# Mutating a nanobody against a heterokaryon incompatibility domain-containing protein

Target sequence: MWLLSTNPDGSFSLTDFIGDAIPSYAILSHTWAADNQELTFQDLKNGLGFGKEGYGKIQFCSEQAERDGLRYFWVDSCCIDKSNSAELQTAINSMFRWYQNAAKCYVYLSDVSTGKHS

Starting nanobody: QVQLQESGGGLVQPGGSLRLSCAASGLTYDLVSMGWFRQAPGKEREFVAMINWRGDGTDYADSVKGRFTISRDNGKNTVYLQMDSLKPEDTAVYYCAAALEERPGGNTIVYKFSWGQGTQVTVSS

This is the structural model for those sequences.
Amino acid sequence: MWLLSTNPDGSFSLTDFIGDAIPSYAILSHTWAADNQELTFQDLKNGLGFGKEGYGKIQFCSEQAERDGLRYFWVDSCCIDKSNSAELQTAINSMFRWYQNAAKCYVYLSDVSTGKHS
Amino acid sequence: QVQLQESGGGLVQPGGSLRLSCAASGLTYDLVSMGWFRQAPGKEREFVAMINWRGDGTDYADSVKGRFTISRDNGKNTVYLQMDSLKPEDTAVYYCAAALEERPGGNTIVYKFSWGQGTQVTVSS
Repeated sequence: MWLLSTNPDGSFSLTDFIGDAIPSYAILSHTWAADNQELTFQDLKNGLGFGKEGYGKIQFCSEQAERDGLRYFWVDSCCIDKSNSAELQTAINSMFRWYQNAAKCYVYLSDVSTGKHS
Repeated sequence: QVQLQESGGGLVQPGGSLRLSCAASGLTYDLVSMGWFRQAPGKEREFVAMINWRGDGTDYADSVKGRFTISRDNGKNTVYLQMDSLKPEDTAVYYCAAALEERPGGNTIVYKFSWGQGTQVTVSS
């Protein structure tokens, strides 16, 4: 299970936790955004996607997790490597359990996107 | 450590052009992409453009698409921002940014920024 964390210098980390070593984490509830505006695992790897609406979700989760005393948080778009079919299949099969086991669940509302044309 | 040096800022009339340059030095092995952010007085720093260091990937803020072009010099660890059709709204301090991917060990990947000192761009009649 990949989890995000924000470091004091403003950098962020992805860590793949295996088995019983999974720490306490917050999870972002999926919100409706255009698929091309979601920040992806591949965007992080390529150092792109900073203009995407989904980048704001990372900052939101980090701030809320810090207030709740949680270092780690999960966002489906960047915590799943969809280019790895085995990893994608594991995520699909485990996602309900990951939501169920989260210490906190956050909702991110994209209120600035109110038009019917998006 | 990666160190960034910007140049090419200045005063220009609306509709004019400027070209920004940023050179990266130091430990550049972890460099993934380079680009530009900007900050106007009283506003948050905002994304302008990024270019991938391994491939042809570029990314632009919607407000600059079609007016700004990001490019790089393959041998010099240098990124350029060609700014055309400049508007008063483009007035800001422009910061060079480098995105870095570090693998400190285990199953952890660290994504971090290195920032330049900034260069002022002023678009005024």

The target is a heterokaryon incompatibility domain-containing protein from the leotiomyceta fungi, possibly a single domain of it. The site combines strand residues, including W2 and S11 to D16, with helical L44 to N46 and the G47 to G51 loop. Initially, the binder's CDR3 runs along the strand, while CDR1, CDR2 and framework residues meet the loop.

All structures here are models, and every effect on binding is predicted from them rather than measured. Numbering is sequential along each chain, not an antibody scheme. Each variant is built from and compared with the incumbent, the best design so far.

## Variant 1

Problem: What do V110T and Y111F do in the binder's CDR3?

Solution: The variant ranks far worse. Originally, V110 grazes the target's strand, while Y111 pairs backbones with target F12 and packs against F12 and L44. No reliable pose emerges, and the mutations' effects cannot be separated.

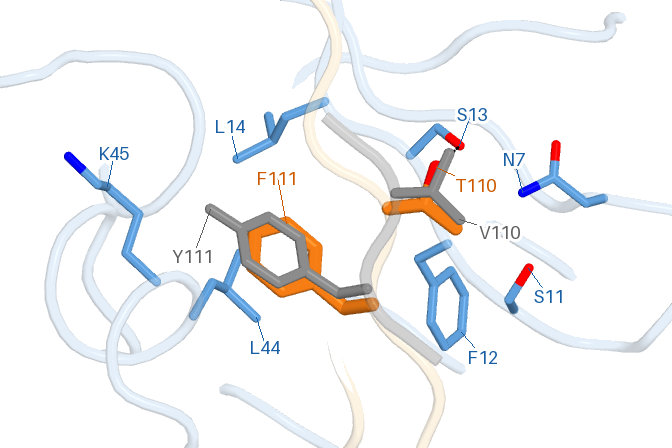
V110T and Y111F near target F12 and L44, with old side chains gray, new ones orange and target residues blue. Dashes in these pictures mark polar contacts in a single prediction; the text counts only contacts that most of the models share.

## Variant 2

Problem: How do R54I and D59G in CDR2 fare?

Solution: The calculation strongly disfavors them. R54 only brushes target K45, whereas D59 hydrogen-bonds to the target's G49 backbone. Losing that bond may matter, but the new pose is too uncertain to tell.

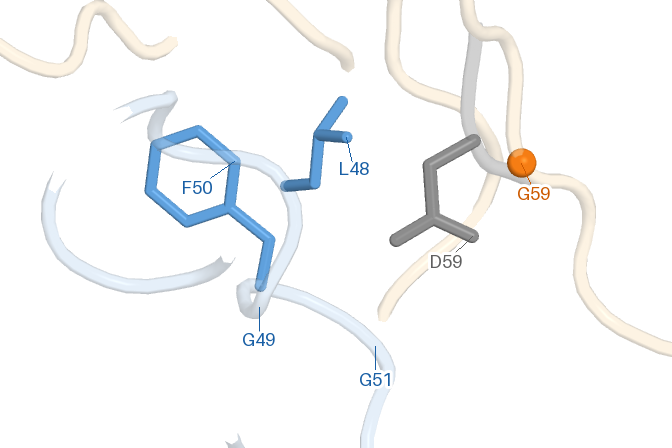
D59G beside target L48 to G51.

## Variant 3

Problem: What follows from Y111R and K112F in CDR3?

Solution: Predicted affinity is far lower. A charged side chain replaces the ring against target F12 and L44, and a ring replaces the lysine against target S11. With no dependable pose, either could be responsible.

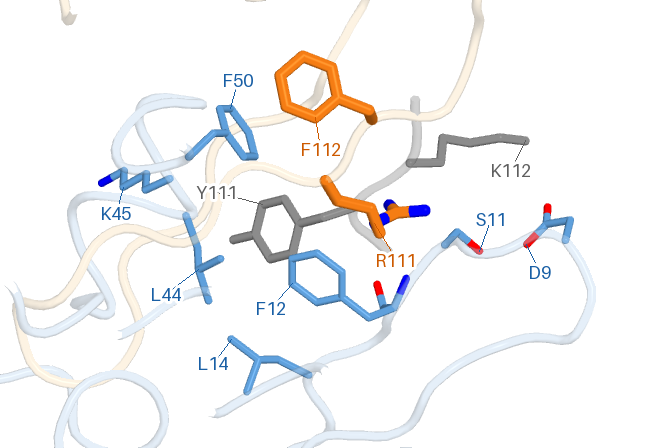
Y111R and K112F, overlaid on the incumbent's pose, near target S11, F12 and L44.

## Variant 4

Problem: What if Y111F is paired with N52P in CDR2?

Solution: This pair ranks far worse, without a convincing pose. N52 hydrogen-bonds to the target's N46 backbone. Proline cannot donate such a bond and constrains the loop, a plausible but unisolated cause.

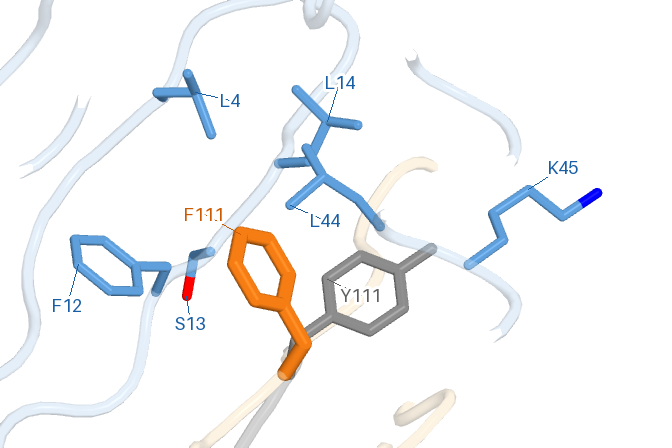
Y111F near target F12, L14 and L44.

## Variant 5

Problem: How does E101S alone, in CDR3, compare?

Solution: It is strongly disfavored. E101 has only marginal contact with target K45, and the variant cannot be placed reliably. Lost charge attraction might contribute, but the contacts do not explain so large a drop.

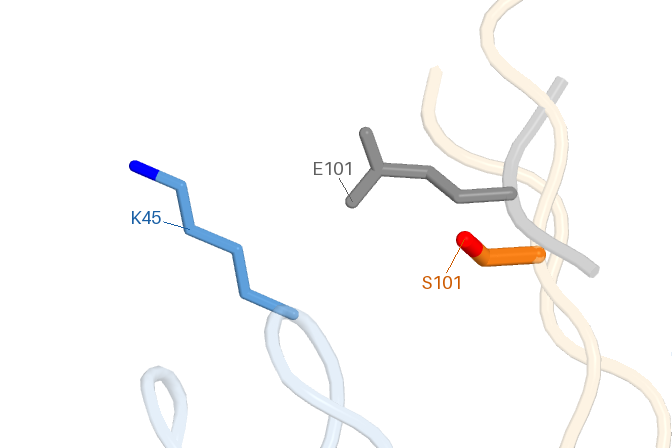
E101S near target K45.

## Variant 6

Problem: What is the effect of Y111E and F113Y in CDR3?

Solution: The variant ranks worse. Position 111 trades its backbone pairing with target F12 and its packing on F12 and L44 for hydrogen bonds involving backbone with target N7 and S11. Y113 keeps target F50 and adds S11, which binder K112 releases. Putting a carboxylate by a hydrophobic patch is a likely cost.

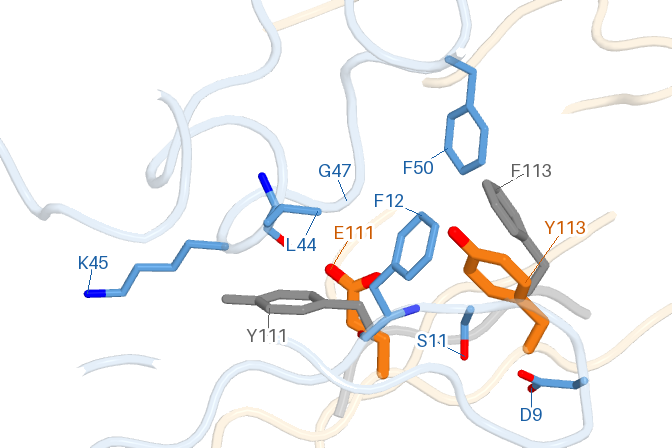
Y111E and F113Y near target S11, F12, L44 and F50.

## Variant 7

Problem: What happens with E101D in CDR3?

Solution: Predicted affinity falls sharply. The shorter aspartate has no stable target contact, where glutamate grazed K45. Binder N107 and K112 lose packing on target D16 and S11, although N52 and D59 gain contacts around the target loop. Negative charge alone seems insufficient here, and reach may matter.

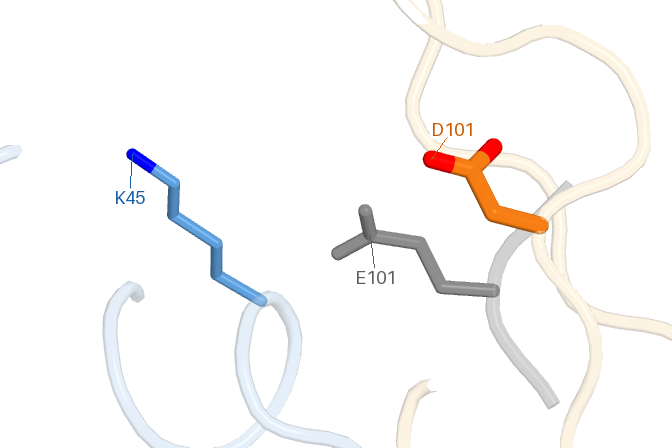
E101D near target K45.

## Variant 8

Problem: Where does S33D in CDR1 rank?

Solution: It ranks far worse. S33 rests against target G47 and hydrogen-bonds to its backbone. Aspartate is larger, charged and lacks the hydroxyl donor, which may explain why no credible pose appears.

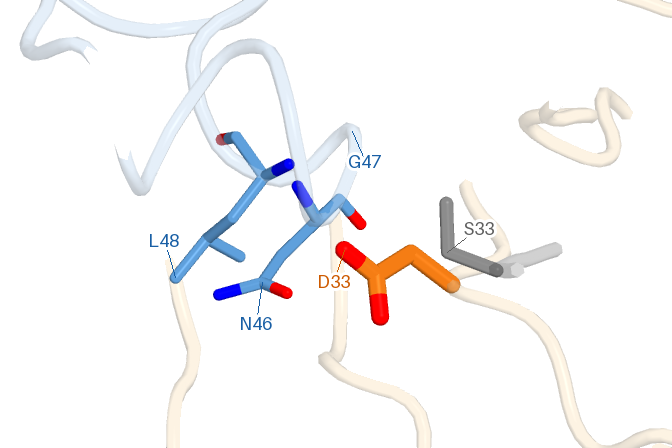
S33D beside target N46, G47 and L48.

## Variant 9

Problem: What results from G57L in CDR2 together with Y111F?

Solution: The calculation favors this variant, which becomes the incumbent. L57 packs against target L48, which glycine hardly reached. F111 keeps tyrosine's contacts and adds target L14 and K45, while binder R103 comes near the like-charged K45. Added hydrophobic packing probably helps, though neither mutation is isolated. Since F111 is tolerated here, suspicion in variants 1 and 4 shifts toward V110T and N52P.

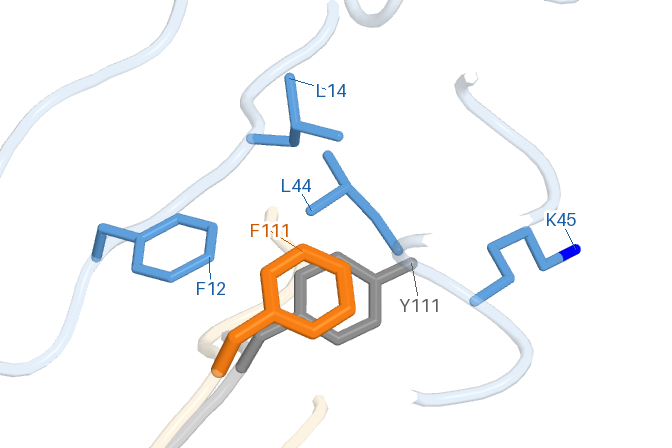
Y111F among target F12, L14, L44 and K45.

## Variant 10

Problem: How does the new incumbent respond to S33T in CDR1?

Solution: Its predicted affinity becomes far lower, and the pose is unresolved. Threonine retains a hydroxyl, so its extra methyl may crowd the close fit serine makes with target G47.

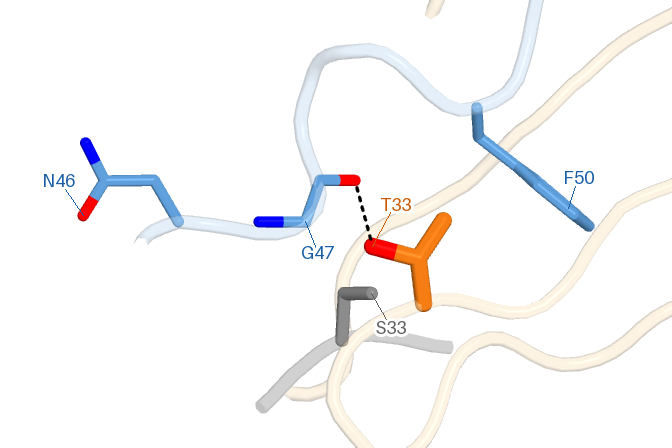
S33T near target N46, G47 and F50.

## Variant 11

Problem: What does S33I do in CDR1?

Solution: It is heavily disfavored and yields no trustworthy pose. Isoleucine adds bulk and removes the hydroxyl beside target G47. All three replacements are larger than serine, suggesting limited room.

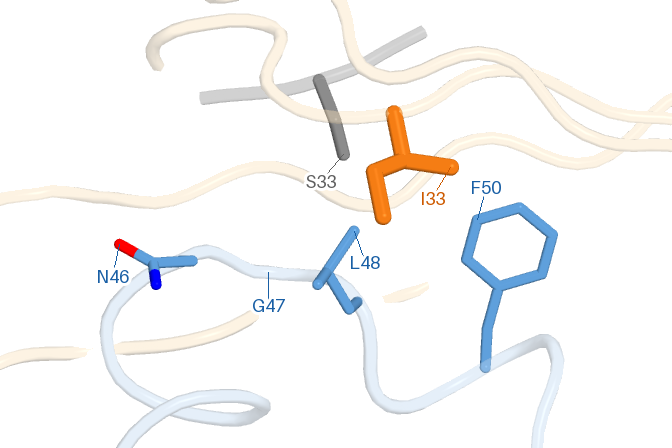
S33I near target N46, G47, L48 and F50.

## Variant 12

Problem: How does A99R in CDR3 fare?

Solution: It ranks better and is carried forward. Alanine only skims target G47, whereas arginine packs on G47 and F50, its long chain apparently filling space. Binder E101 gains packing and a salt bridge with target K45, and D59 bonds to the target's F50 backbone. These gains seem to outweigh losing N52's bond to target N46, F111's packing on target F12 and K112's on target S11.

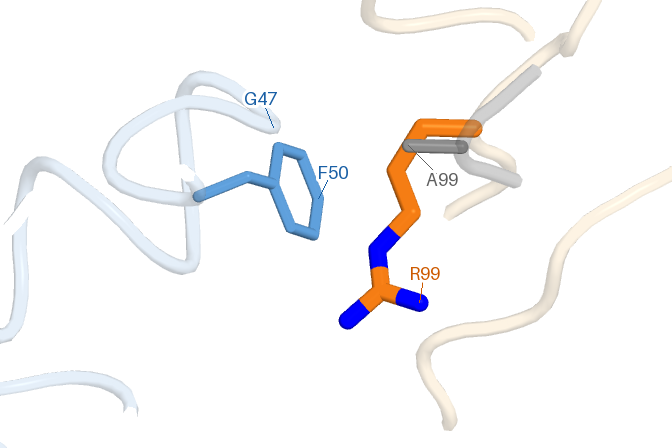
A99R beside target G47 and F50.

## Variant 13

Problem: What comes of L57F in CDR2?

Solution: Predicted affinity is lower. Leucine packs against target L48, but phenylalanine scarcely meets it. Both are hydrophobic, so shape probably makes the difference.

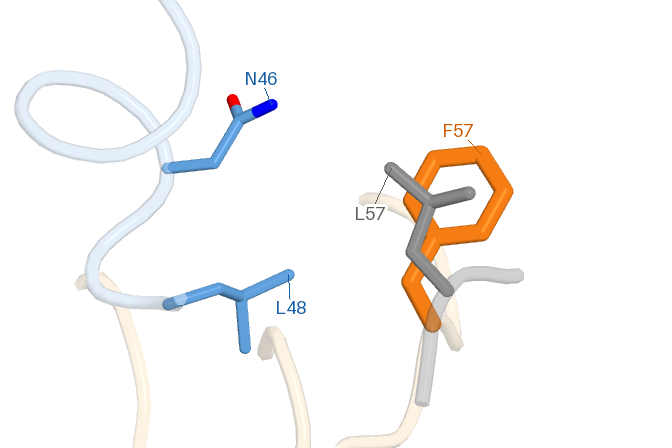
L57F near target N46 and L48.

## Variant 14

Problem: How do D59T in CDR2 and T108I in CDR3 compare with the incumbent?

Solution: They rank far worse. D59's hydrogen bonds to the backbone of target G49, F50 and G51 give way to a faint contact with L48. Position 108 exchanges its hydrogen bond to target T15 for packing. Gains elsewhere, including binder M50 against target L48, apparently cannot compensate. As in variant 2, losing D59 is suspect but not isolated.

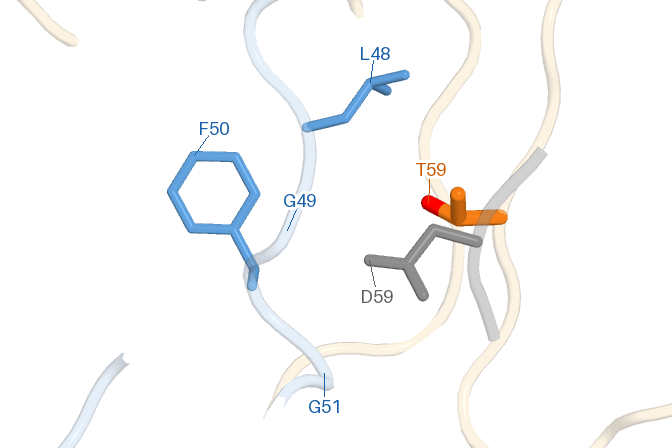
D59T beside target L48 to G51.

## Variant 15

Problem: What do V32I in CDR1 and N52S in CDR2 produce?

Solution: The pair is favored by the calculation, and both join the incumbent. Position 32 shifts its packing from target N46 to G47. S52 restores the hydrogen bond to the target's N46 backbone and packs on N46 and L48, which asparagine was only grazing. Binder M50 also reaches target L48, while D59, R99 and E101 give up some contact. The smaller serine may let CDR2 sit closer, but either mutation could supply the gain.

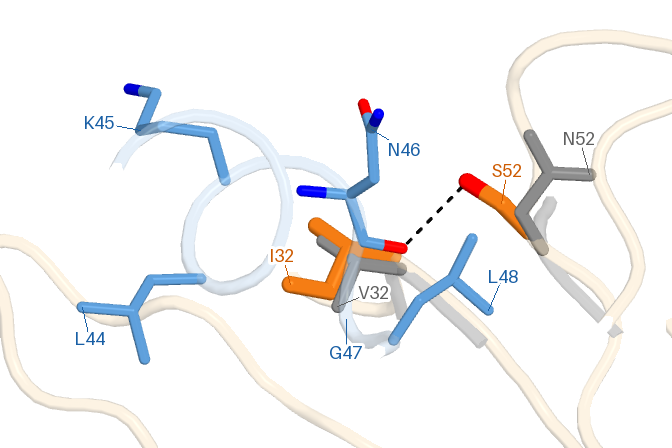
V32I and N52S near target N46, G47 and L48.

## Variant 16

Problem: What is the effect of I109L in CDR3?

Solution: It ranks worse, so I109 stays. Both isomers pack on target W2 and pair backbones with target L14, leaving the difference unexplained by contacts.

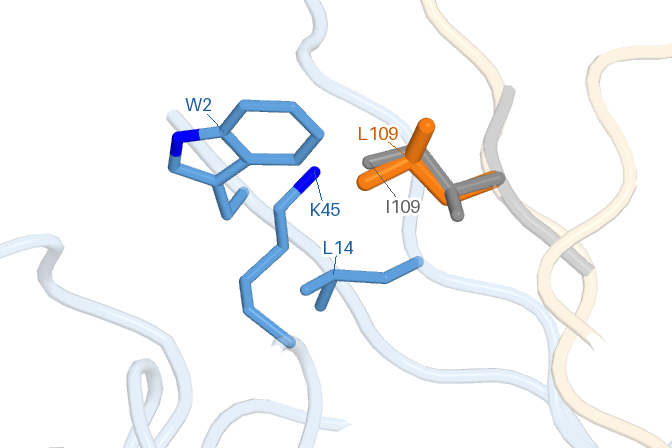
I109L near target W2 and L14.

## What this target wants

The best design is variant 15, carrying V32I, N52S, G57L, A99R and Y111F. It ranks far better than the start, and its interface is modelled with confidence.

Final sequence: QVQLQESGGGLVQPGGSLRLSCAASGLTYDLISMGWFRQAPGKEREFVAMISWRGDLTDYADSVKGRFTISRDNGKNTVYLQMDSLKPEDTAVYYCAARLEERPGGNTIVFKFSWGQGTQVTVSS

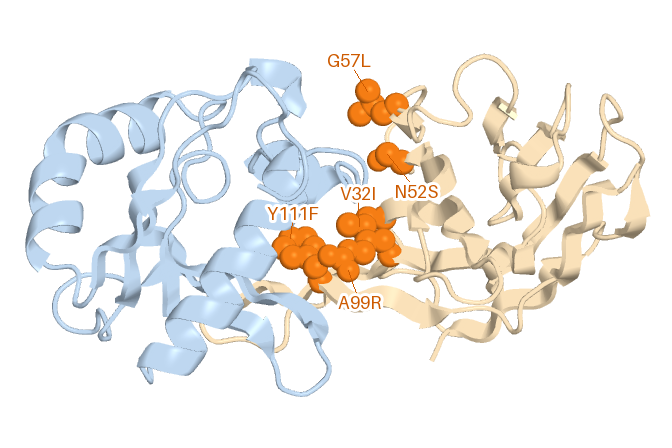
The final complex, with the target pale blue, the binder pale orange and mutated side chains as orange spheres.

Along the target's strand, the predictions favor backbone pairing from binder N107, I109 and F111 to target D16, L14 and F12, respectively. They prefer isoleucine at 109 against target W2 and an aromatic ring at 111 against target L44.

Around the target loop, favored designs surround F50 with binder F37, F47, M50, R99 and F113, and set I32 against target G47 and L57 against target L48. Short polar side chains at binder S33, S52 and D59 bond to the target backbone, while E101 reaches target K45.

The predictions argue against enlarging S33, shortening E101, or introducing L57F or I109L. More tentatively, because these mutations came in pairs, they discourage charge at 111, proline at 52, threonine at 110 and replacing D59.